Substitutions in a nanobody against the B5 domain of phenylalanine-tRNA ligase

Target, the B5 domain of the Schizosaccharomyces pombe phenylalanine-tRNA ligase beta subunit: LNPTCFKADIDYLNEACGLSLPEDEICHLLTRMMLTAKPNPNDSKTLLVYVPPLRADILHQCDIMEDLGIAYGYDNLKH

Starting nanobody: QVQLVESGGGLVQAGGSLRLSCAASGSIVSTATNGWYRQAPGKQRELVATINRRGNLYYADSVKGRFTISRDNAKNTVYLQMNSLKPEDTAVYYCRHRRRGGLGLEDYWGQGTQVTVSS

Here is the predicted structure of the unmutated complex.
């Protein structure tokens, strides 16, 4: 089974989570959630996020945003 | 137990409007990310709109400017106002509720409501 690749907009991820993280920290946090994330060489505003087949709940970048929030420190985002 | 009940679908002429409702029980809509997805026959289910716990809104390009997602915390209900409807909007619309539980994200879906837009 091949992973599915999603584009995720960096500004959207930060704004929706209430964060201001640099690209490399976002990629690091998503990778800790088993969502391999790396810069998009064709668009500096987005990331390429590779989602393993086991994560059938990841349907759109809004789901990637939720995983970022969990990885970052979850309690800081519950307000 | 979390349950989501969609309503408000039906048959409408092109250019018309409908408002879909997703009434939640067993979970509070303001503590979760809620969304609407749709699936037309023979097509993959696609995102329509989301509203997260912080109130951040996201819309698919195909519905921007025509559809509005909102929630009413007092009624524990999420809405999708659909204006300027087109035959291409014909689909079964599902509400989705994703909340954080003690063991990670919990993902719930409604049974769906049919929207049919006639030309």
């Amino acid at each position: 089974l091949n992973p599915t690749c999603f584009k995720a907009d960096i500004d959207y991820l930060n704004e929706a989570c209430g964060l201001s993280l640099p690209e490399d920290e976002i990629c690091h946090l998503l990778t800790r959630m088993m969502l391999t994330a790396k810069p998009n060489p064709n668009d500096s505003k987005t990331l390429l996020v590779y989602v393993p087949p086991l994560r059938a709940d990841i349907l759109h970048q809004c789901d990637i945003m939720e995983d970022l929030g969990i990885a970052y420190g979850y309690d800081n985002l519950k307000h | 137990q979390v349950q989501l009940v969609e309503s408000g679908g039906g048959l409408v002429q092109a250019g018309g409007s409908l408002r879909l409702s997703c009434a939640a029980s067993g979970s509070i809509v303001s503590t979760a990310t809620n969304g609407w997805y749709r699936q037309a026959p023979g097509k993959q289910r696609e995102l329509v709109a989301t509203i997260n716990r912080r109130g951040n809104l996201y819309y698919a390009d195909s519905v921007k400017g025509r559809f509005t997602i909102s929630r009413d915390n007092a009624k524990n209900t999420v809405y999708l106002q659909m204006n300027s409807l087109k035959p291409e909007d014909t689909a079964v619309y599902y509400c989705r509720h994703r909340r954080r539980g003690g063991l990670g994200l919990e993902d719930y879906w409604g049974q769906g409501t049919q929207v049919t837009v006639s030309s």

The target site includes helical residues Tyr12, Glu15 to Cys17 and much of Gln61 to Ile70, with a loop running through Asp57, Leu59 and His60. Both chains are numbered sequentially, without an antibody numbering scheme. All structures and binding effects here are computed, not measured. Each mutant is built from and compared with the incumbent, the best design so far, and substitutions are always in the binder.

Q: Leu103 in CDR3 has no steady target contact. How would you describe the predicted impact of Leu103Phe on binding?

A: Negligible, most likely. Phenylalanine finds no lasting partner either, and the starting design remains the incumbent.

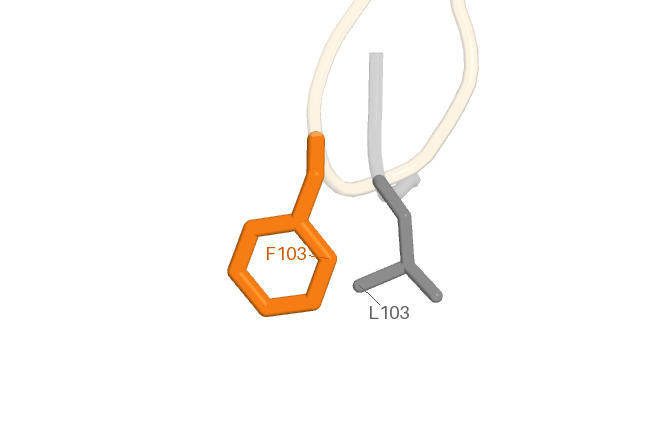
Leu103Phe, with no target residue near enough to draw; close-ups show old side chains in gray, new ones in orange and target residues in blue. The close-ups each come from a single predicted structure, whose polar contacts are dashed; some don't hold up in repeat predictions, and the text doesn't count them.

Q: Tyr58 in CDR2 rests against target Tyr12 and His60 and hydrogen-bonds to Gln61. Arg98 in CDR3 forms salt bridges with target Asp57 and Asp63. True or false: with Tyr58Phe and Arg98Gly, predicted binding falls below the incumbent's.

A: True, far below, and no reliable pose emerges. Losing the hydroxyl, the charge or both could be responsible.

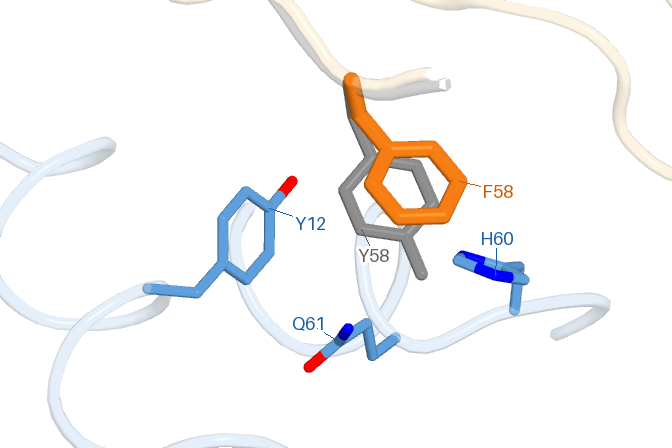
Tyr58Phe overlaid on the incumbent's pose, with target Tyr12, His60 and Gln61.

Q: Arg53 in CDR2 grazes target Glu66, while Tyr58 lies against target Tyr12 and His60. What happens to predicted binding with Arg53Tyr and Tyr58Pro?

A: It goes down, and the pose is uncertain. Proline removes the aromatic ring and may distort the strand, though the lost charge at 53 could also matter.

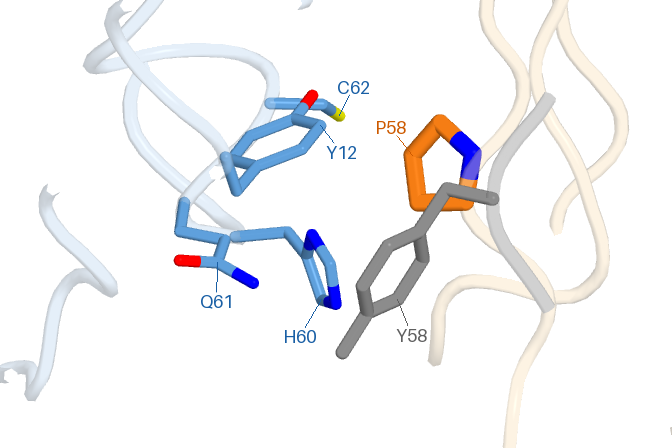
Tyr58Pro beside target Tyr12, His60, Gln61 and Cys62.

Q: In CDR3, Arg100 leans on target Ile70 and Asp107 brushes target Asp57. Claim: the Arg100Lys, Asp107Asn mutant and the incumbent are predicted to bind about equally. True or false?

A: True, so neither substitution is kept. Lys100 has no steady contact, and Asn107 still brushes target Asp57. Binder Arg98 moves its backbone hydrogen bond from target Asp57 to Asp63 and gains a salt bridge to Asp67, while binder Leu105 reaches target Glu66. These shifts may balance out.

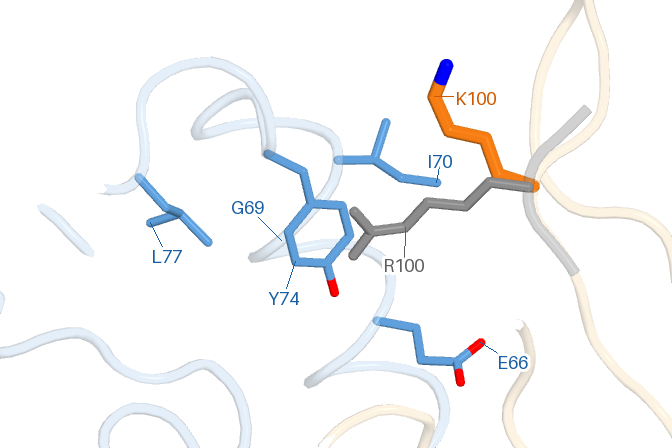
Arg100Lys near target Glu66, Ile70 and Tyr74.

Q: Thr33 in CDR1 hydrogen-bonds to target Glu66, and Arg98 pairs with target Asp57 and Asp63. How would you describe the predicted impact of Thr33Val with Arg98Tyr?

A: Strongly negative, with no dependable pose. Valine cannot make the hydrogen bond and tyrosine cannot make the salt bridges, but their effects cannot be separated here.

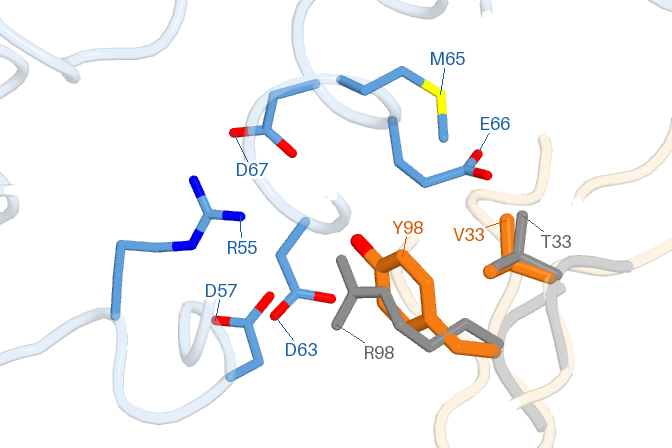
Thr33Val and Arg98Tyr overlaid on the incumbent's pose, with target Asp57, Asp63, Glu66 and Asp67.

Q: Tyr58 contacts target Tyr12, His60 and Gln61, and Arg100 contacts target Ile70. True or false: with Tyr58Asp and Arg100Ile, the binder is predicted to bind less well than the incumbent.

A: True, and its placement is unresolved. Besides losing a ring, the binder becomes more negative, which probably suits this acidic site poorly.

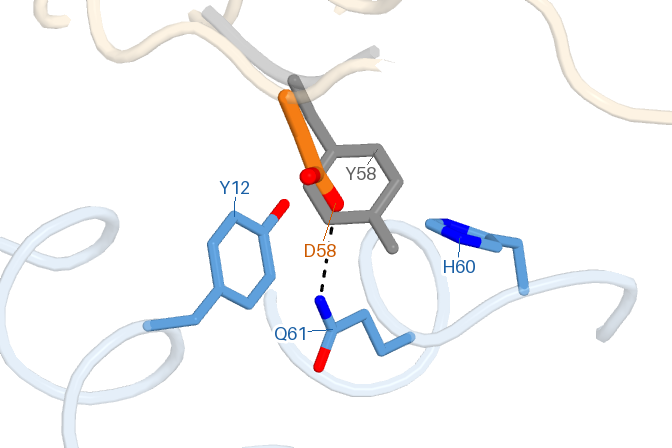
Tyr58Asp beside target Tyr12, His60 and Gln61.

Q: In CDR2, Arg53 just reaches target Glu66, and Arg54 lies against target Cys17 and Gly18. What happens to predicted binding with Arg53Ile and Arg54Thr?

A: It drops sharply, leaving no trustworthy pose. Two long, positive side chains become short, branched ones, plausibly costing both reach and electrostatic attraction.

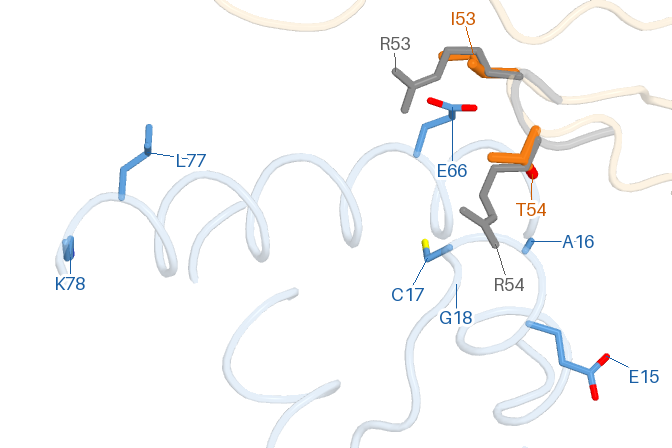
Arg53Ile and Arg54Thr near target Ala16, Cys17, Gly18 and Glu66.

Q: Asn52 in CDR2 hydrogen-bonds to the backbone of target Ala16 and touches Met65, while Arg100 meets target Ile70. Claim: the Asn52Tyr, Arg100Ile mutant matches the incumbent in predicted binding. True or false?

A: False; it is predicted to bind far worse and has no settled pose. Tyrosine may be too large for asparagine's place, although Ile100 could contribute.

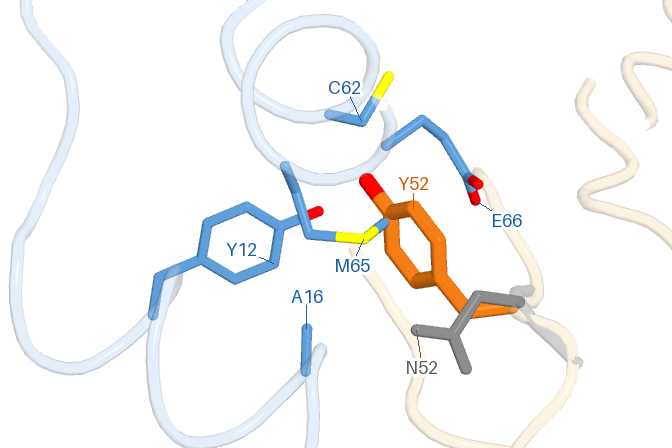
Asn52Tyr overlaid on the incumbent's pose, with target Tyr12, Ala16 and Met65.

Q: Asn56 in CDR2 touches target Ala16, and Leu105 in CDR3 touches target Ile70. How would you describe the predicted impact of Asn56Arg with Leu105His?

A: Negative, most likely. Both nonpolar target side chains would now face large polar ones, but without a reliable pose the cause stays open.

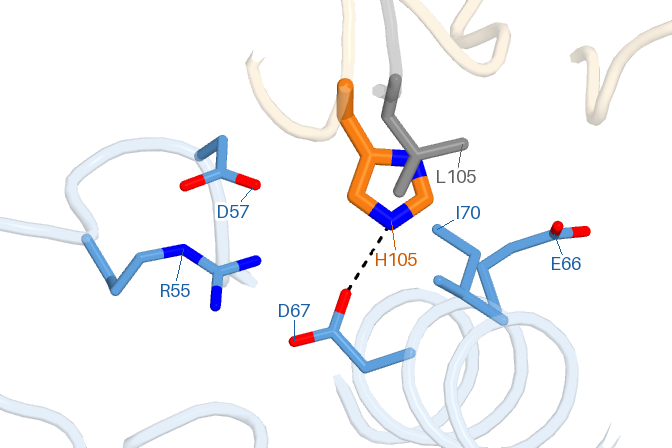
Leu105His near target Arg55, Asp57, Glu66, Asp67 and Ile70.

Q: Thr50 in CDR2 sits against target Cys62, and Arg98 bridges target Asp57 and Asp63. True or false: with Thr50Ile and Arg98Leu, predicted binding is weaker than the incumbent's.

A: True, much weaker, with no convincing pose. Leucine offers the aspartates no countercharge, and isoleucine may add crowding.

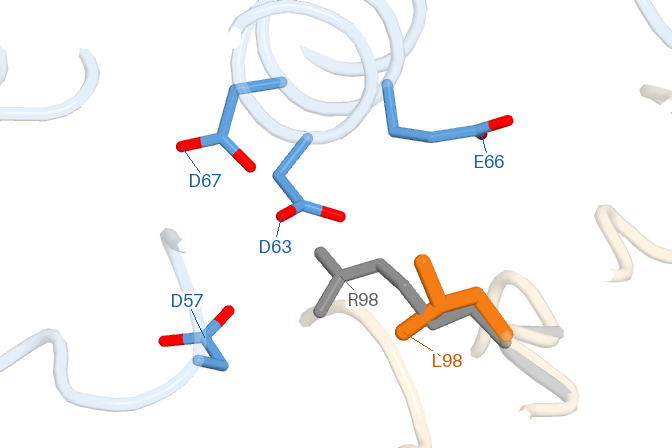
Arg98Leu overlaid on the incumbent's pose, with target Asp57, Asp63, Glu66 and Asp67.

Q: Starting from the same contacts, Thr50 with target Cys62 and Arg98 with the target's aspartates, what happens to predicted binding with Thr50Lys and Arg98Tyr?

A: It falls steeply, and the pose is again doubtful. A positive charge at 50 apparently cannot replace the one at 98, and lysine may itself fit badly.

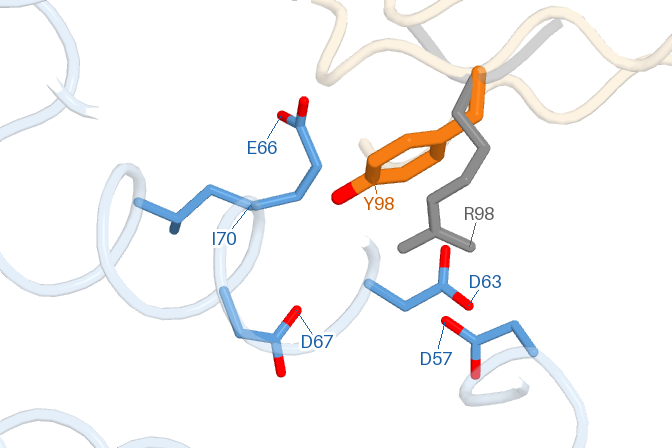
Arg98Tyr overlaid on the incumbent's pose, with target Asp57, Asp63, Glu66, Asp67 and Ile70.

Q: Asp107 makes only glancing contact with target Asp57. Claim: the Asp107Ser mutant and the incumbent are predicted to bind about equally. True or false?

A: True, and it is not kept. Serine stays marginal, while binder Arg98 and Leu105 shift as they did in the Arg100Lys, Asp107Asn mutant. The acid at 107 seems dispensable.

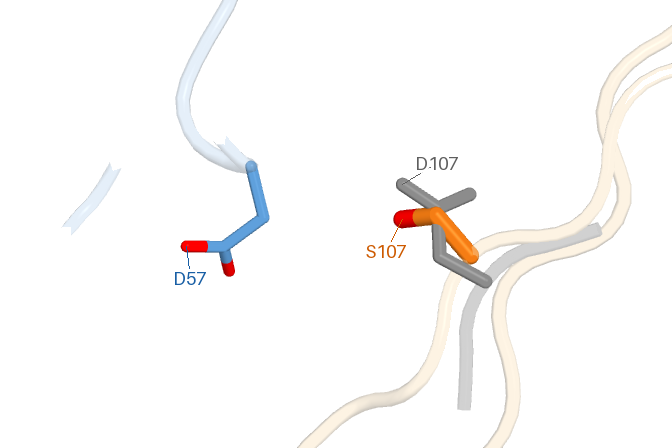
Asp107Ser beside target Asp57.

Q: Asn52 meets the target's Ala16 backbone and Met65. How would you describe the predicted impact of Asn52Tyr alone?

A: Strongly negative, with no reliable pose. This substitution is enough by itself, probably because a bulky ring cannot reproduce the small amide's hydrogen bond in that space.

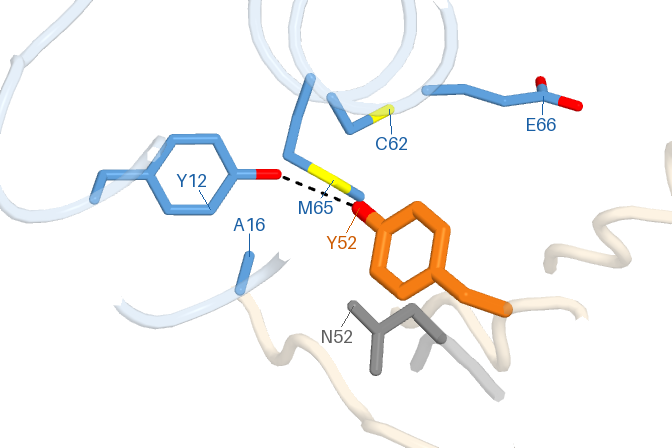
Asn52Tyr among target Tyr12, Ala16, Cys62, Met65 and Glu66.

Q: Arg96 in CDR3 hydrogen-bonds to the target's Asp57 backbone, lies against Leu59 and forms a salt bridge with Asp63. True or false: with Arg96His, predicted binding falls short of the incumbent's.

A: True, by a wide margin, and the pose is uncertain. Shorter and mostly uncharged, histidine probably cannot serve all three partners.

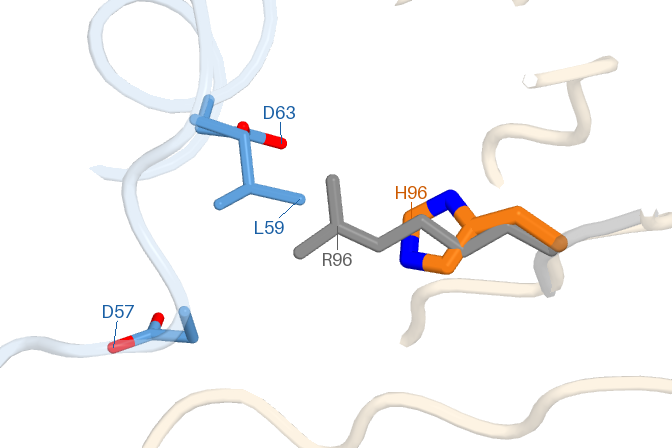
Arg96His overlaid on the incumbent's pose, with target Asp57, Leu59 and Asp63.

Q: Arg98 pairs with target Asp57 and Asp63 and bonds to the Asp57 backbone, but also sits near the target's positive Arg55. What happens to predicted binding with Arg98His?

A: It goes down, with no dependable pose. The salt bridges seem to outweigh any repulsion, consistent with the losses in every other mutant lacking Arg98.

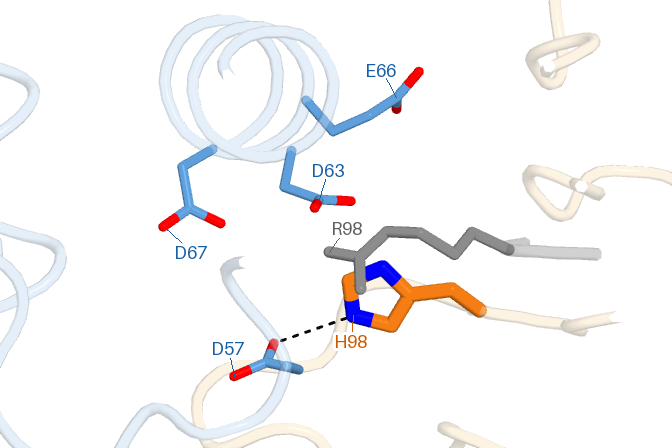
Arg98His near target Asp57, Asp63, Glu66 and Asp67.

Q: Asn56 touches target Ala16, and Leu105 touches target Ile70. Claim: the Asn56Tyr, Leu105Ser mutant and the incumbent are predicted to bind about equally. True or false?

A: False; the mutant is predicted to bind better and becomes the incumbent. Tyr56 lies against target Tyr12, Glu15 and Ala16 and hydrogen-bonds to Glu15, while Ser105 grazes target Asp57. Binder Arg100 gains a salt bridge to target Asp67 but nears Arg55. Binder Arg54 loses target Gly18, and binder Arg98 loses its bond to the target's Asp57 backbone. Tyrosine's broad coverage of the helix is a plausible cause, but neither substitution is tested alone.

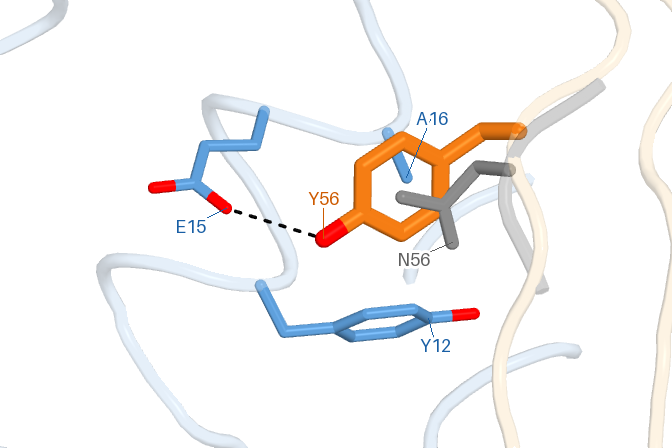
Asn56Tyr beside target Tyr12, Glu15 and Ala16.

Q: Arg54 now hydrogen-bonds to the target's Ala16 backbone and touches Cys17, while Tyr58 still meets target Tyr12, His60 and Gln61. How would you describe the predicted impact of Arg54Asn with Tyr58Arg?

A: Strongly negative, with no settled pose, so the incumbent stands. Asparagine may fall short of the target's backbone, and arginine may be a poor stand-in for the ring.

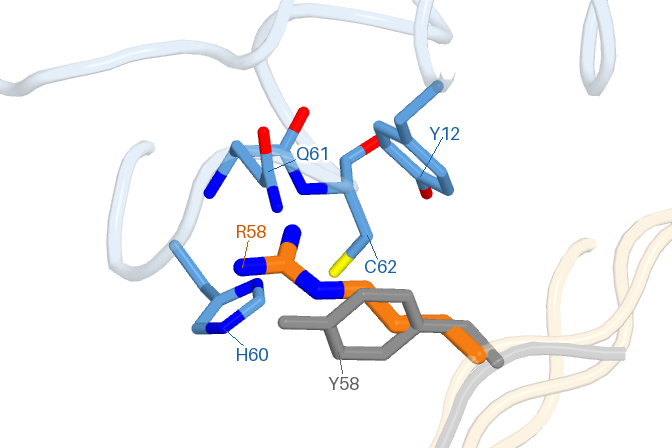
Tyr58Arg overlaid on the incumbent's pose, with target Tyr12, His60, Gln61 and Cys62.

Q: Leu103 has no steady contact, and Asp107 skims target Asp57. True or false: with Leu103Phe and Asp107Ser, predicted binding is weaker than the incumbent's.

A: False; it is predicted to be stronger, and both substitutions carry forward. Neither new residue holds a steady target contact. Binder Arg98 gains contact with target Glu66, binder Arg53 loses a salt bridge to that residue, and binder Arg100 leaves target Arg55 and Asp67. The contacts do not explain the gain, and each substitution alone was neutral in the starting design.

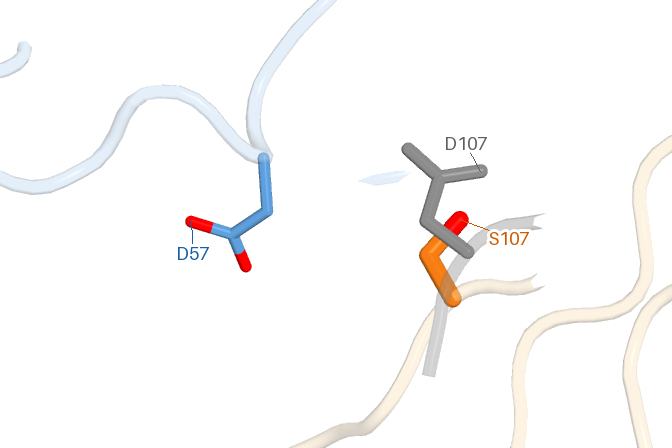
Asp107Ser with target Asp57.

Q: Thr33 touches and hydrogen-bonds to target Glu66. What happens to predicted binding with Thr33Leu?

A: It rises greatly, making this mutant the incumbent. Leucine gives up the hydrogen bond but packs against both target Cys62 and Glu66. Filling space along this helix seems worth more than the polar contact.

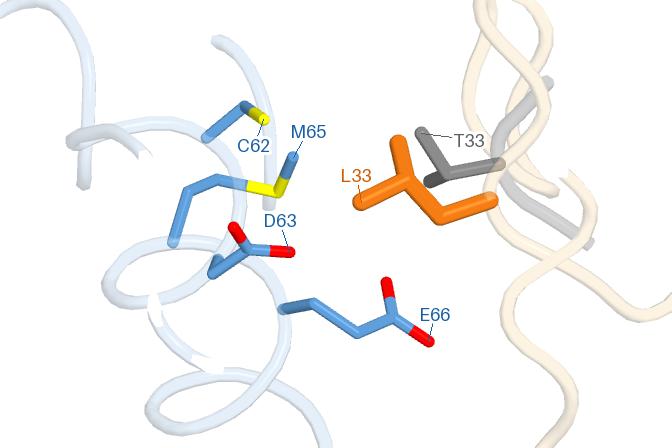
Thr33Leu beside target Cys62, Asp63, Met65 and Glu66.

The best design overall carries Thr33Leu, Asn56Tyr, Leu103Phe, Leu105Ser and Asp107Ser. It has a confidently modelled interface and is predicted to bind far better than the start.

Final nanobody: QVQLVESGGGLVQAGGSLRLSCAASGSIVSTALNGWYRQAPGKQRELVATINRRGYLYYADSVKGRFTISRDNAKNTVYLQMNSLKPEDTAVYYCRHRRRGGFGSESYWGQGTQVTVSS

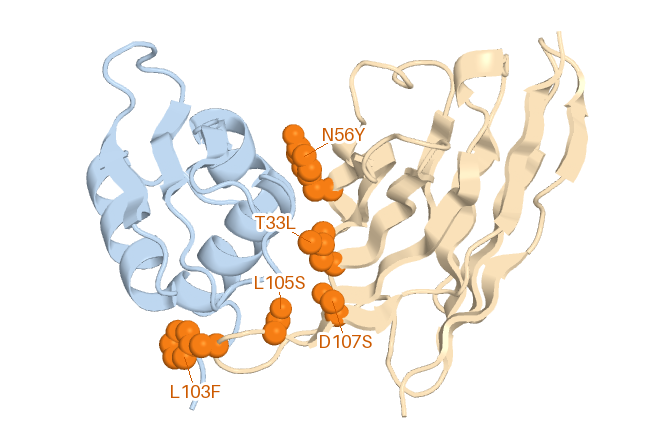
The final complex, with the target pale blue, the binder pale orange and side chains differing from the start as orange spheres.

What this target wants, according to the predictions, begins with long, positive side chains facing its acidic patch. In the final model, binder Arg96 pairs with target Asp63, binder Arg98 with target Asp63 and Asp67, and binder Arg53 with target Glu66. Histidine is disfavored at both 96 and 98.

Along the target's helices, the predictions favor hydrophobic leucine at binder position 33 and a small amide, not a bulky ring, at 52. They also favor tyrosines at 56 and 58, which pack against target Tyr12 and hydrogen-bond to Glu15 and Gln61 respectively. Every mutant replacing binder Thr50, Arg53, Arg54 or Tyr58 scores lower, so these are best retained, although each is changed only alongside another residue.

Binder framework residues Tyr37, Leu47 and Trp109 cover target Leu59 and His60 and remain untested. Binder positions 103 and 107 appear tolerant, and Ser105 ends up hydrogen-bonded to target Asp57. Above all, the predictions argue against stripping charge from binder positions 96 and 98 or crowding position 52.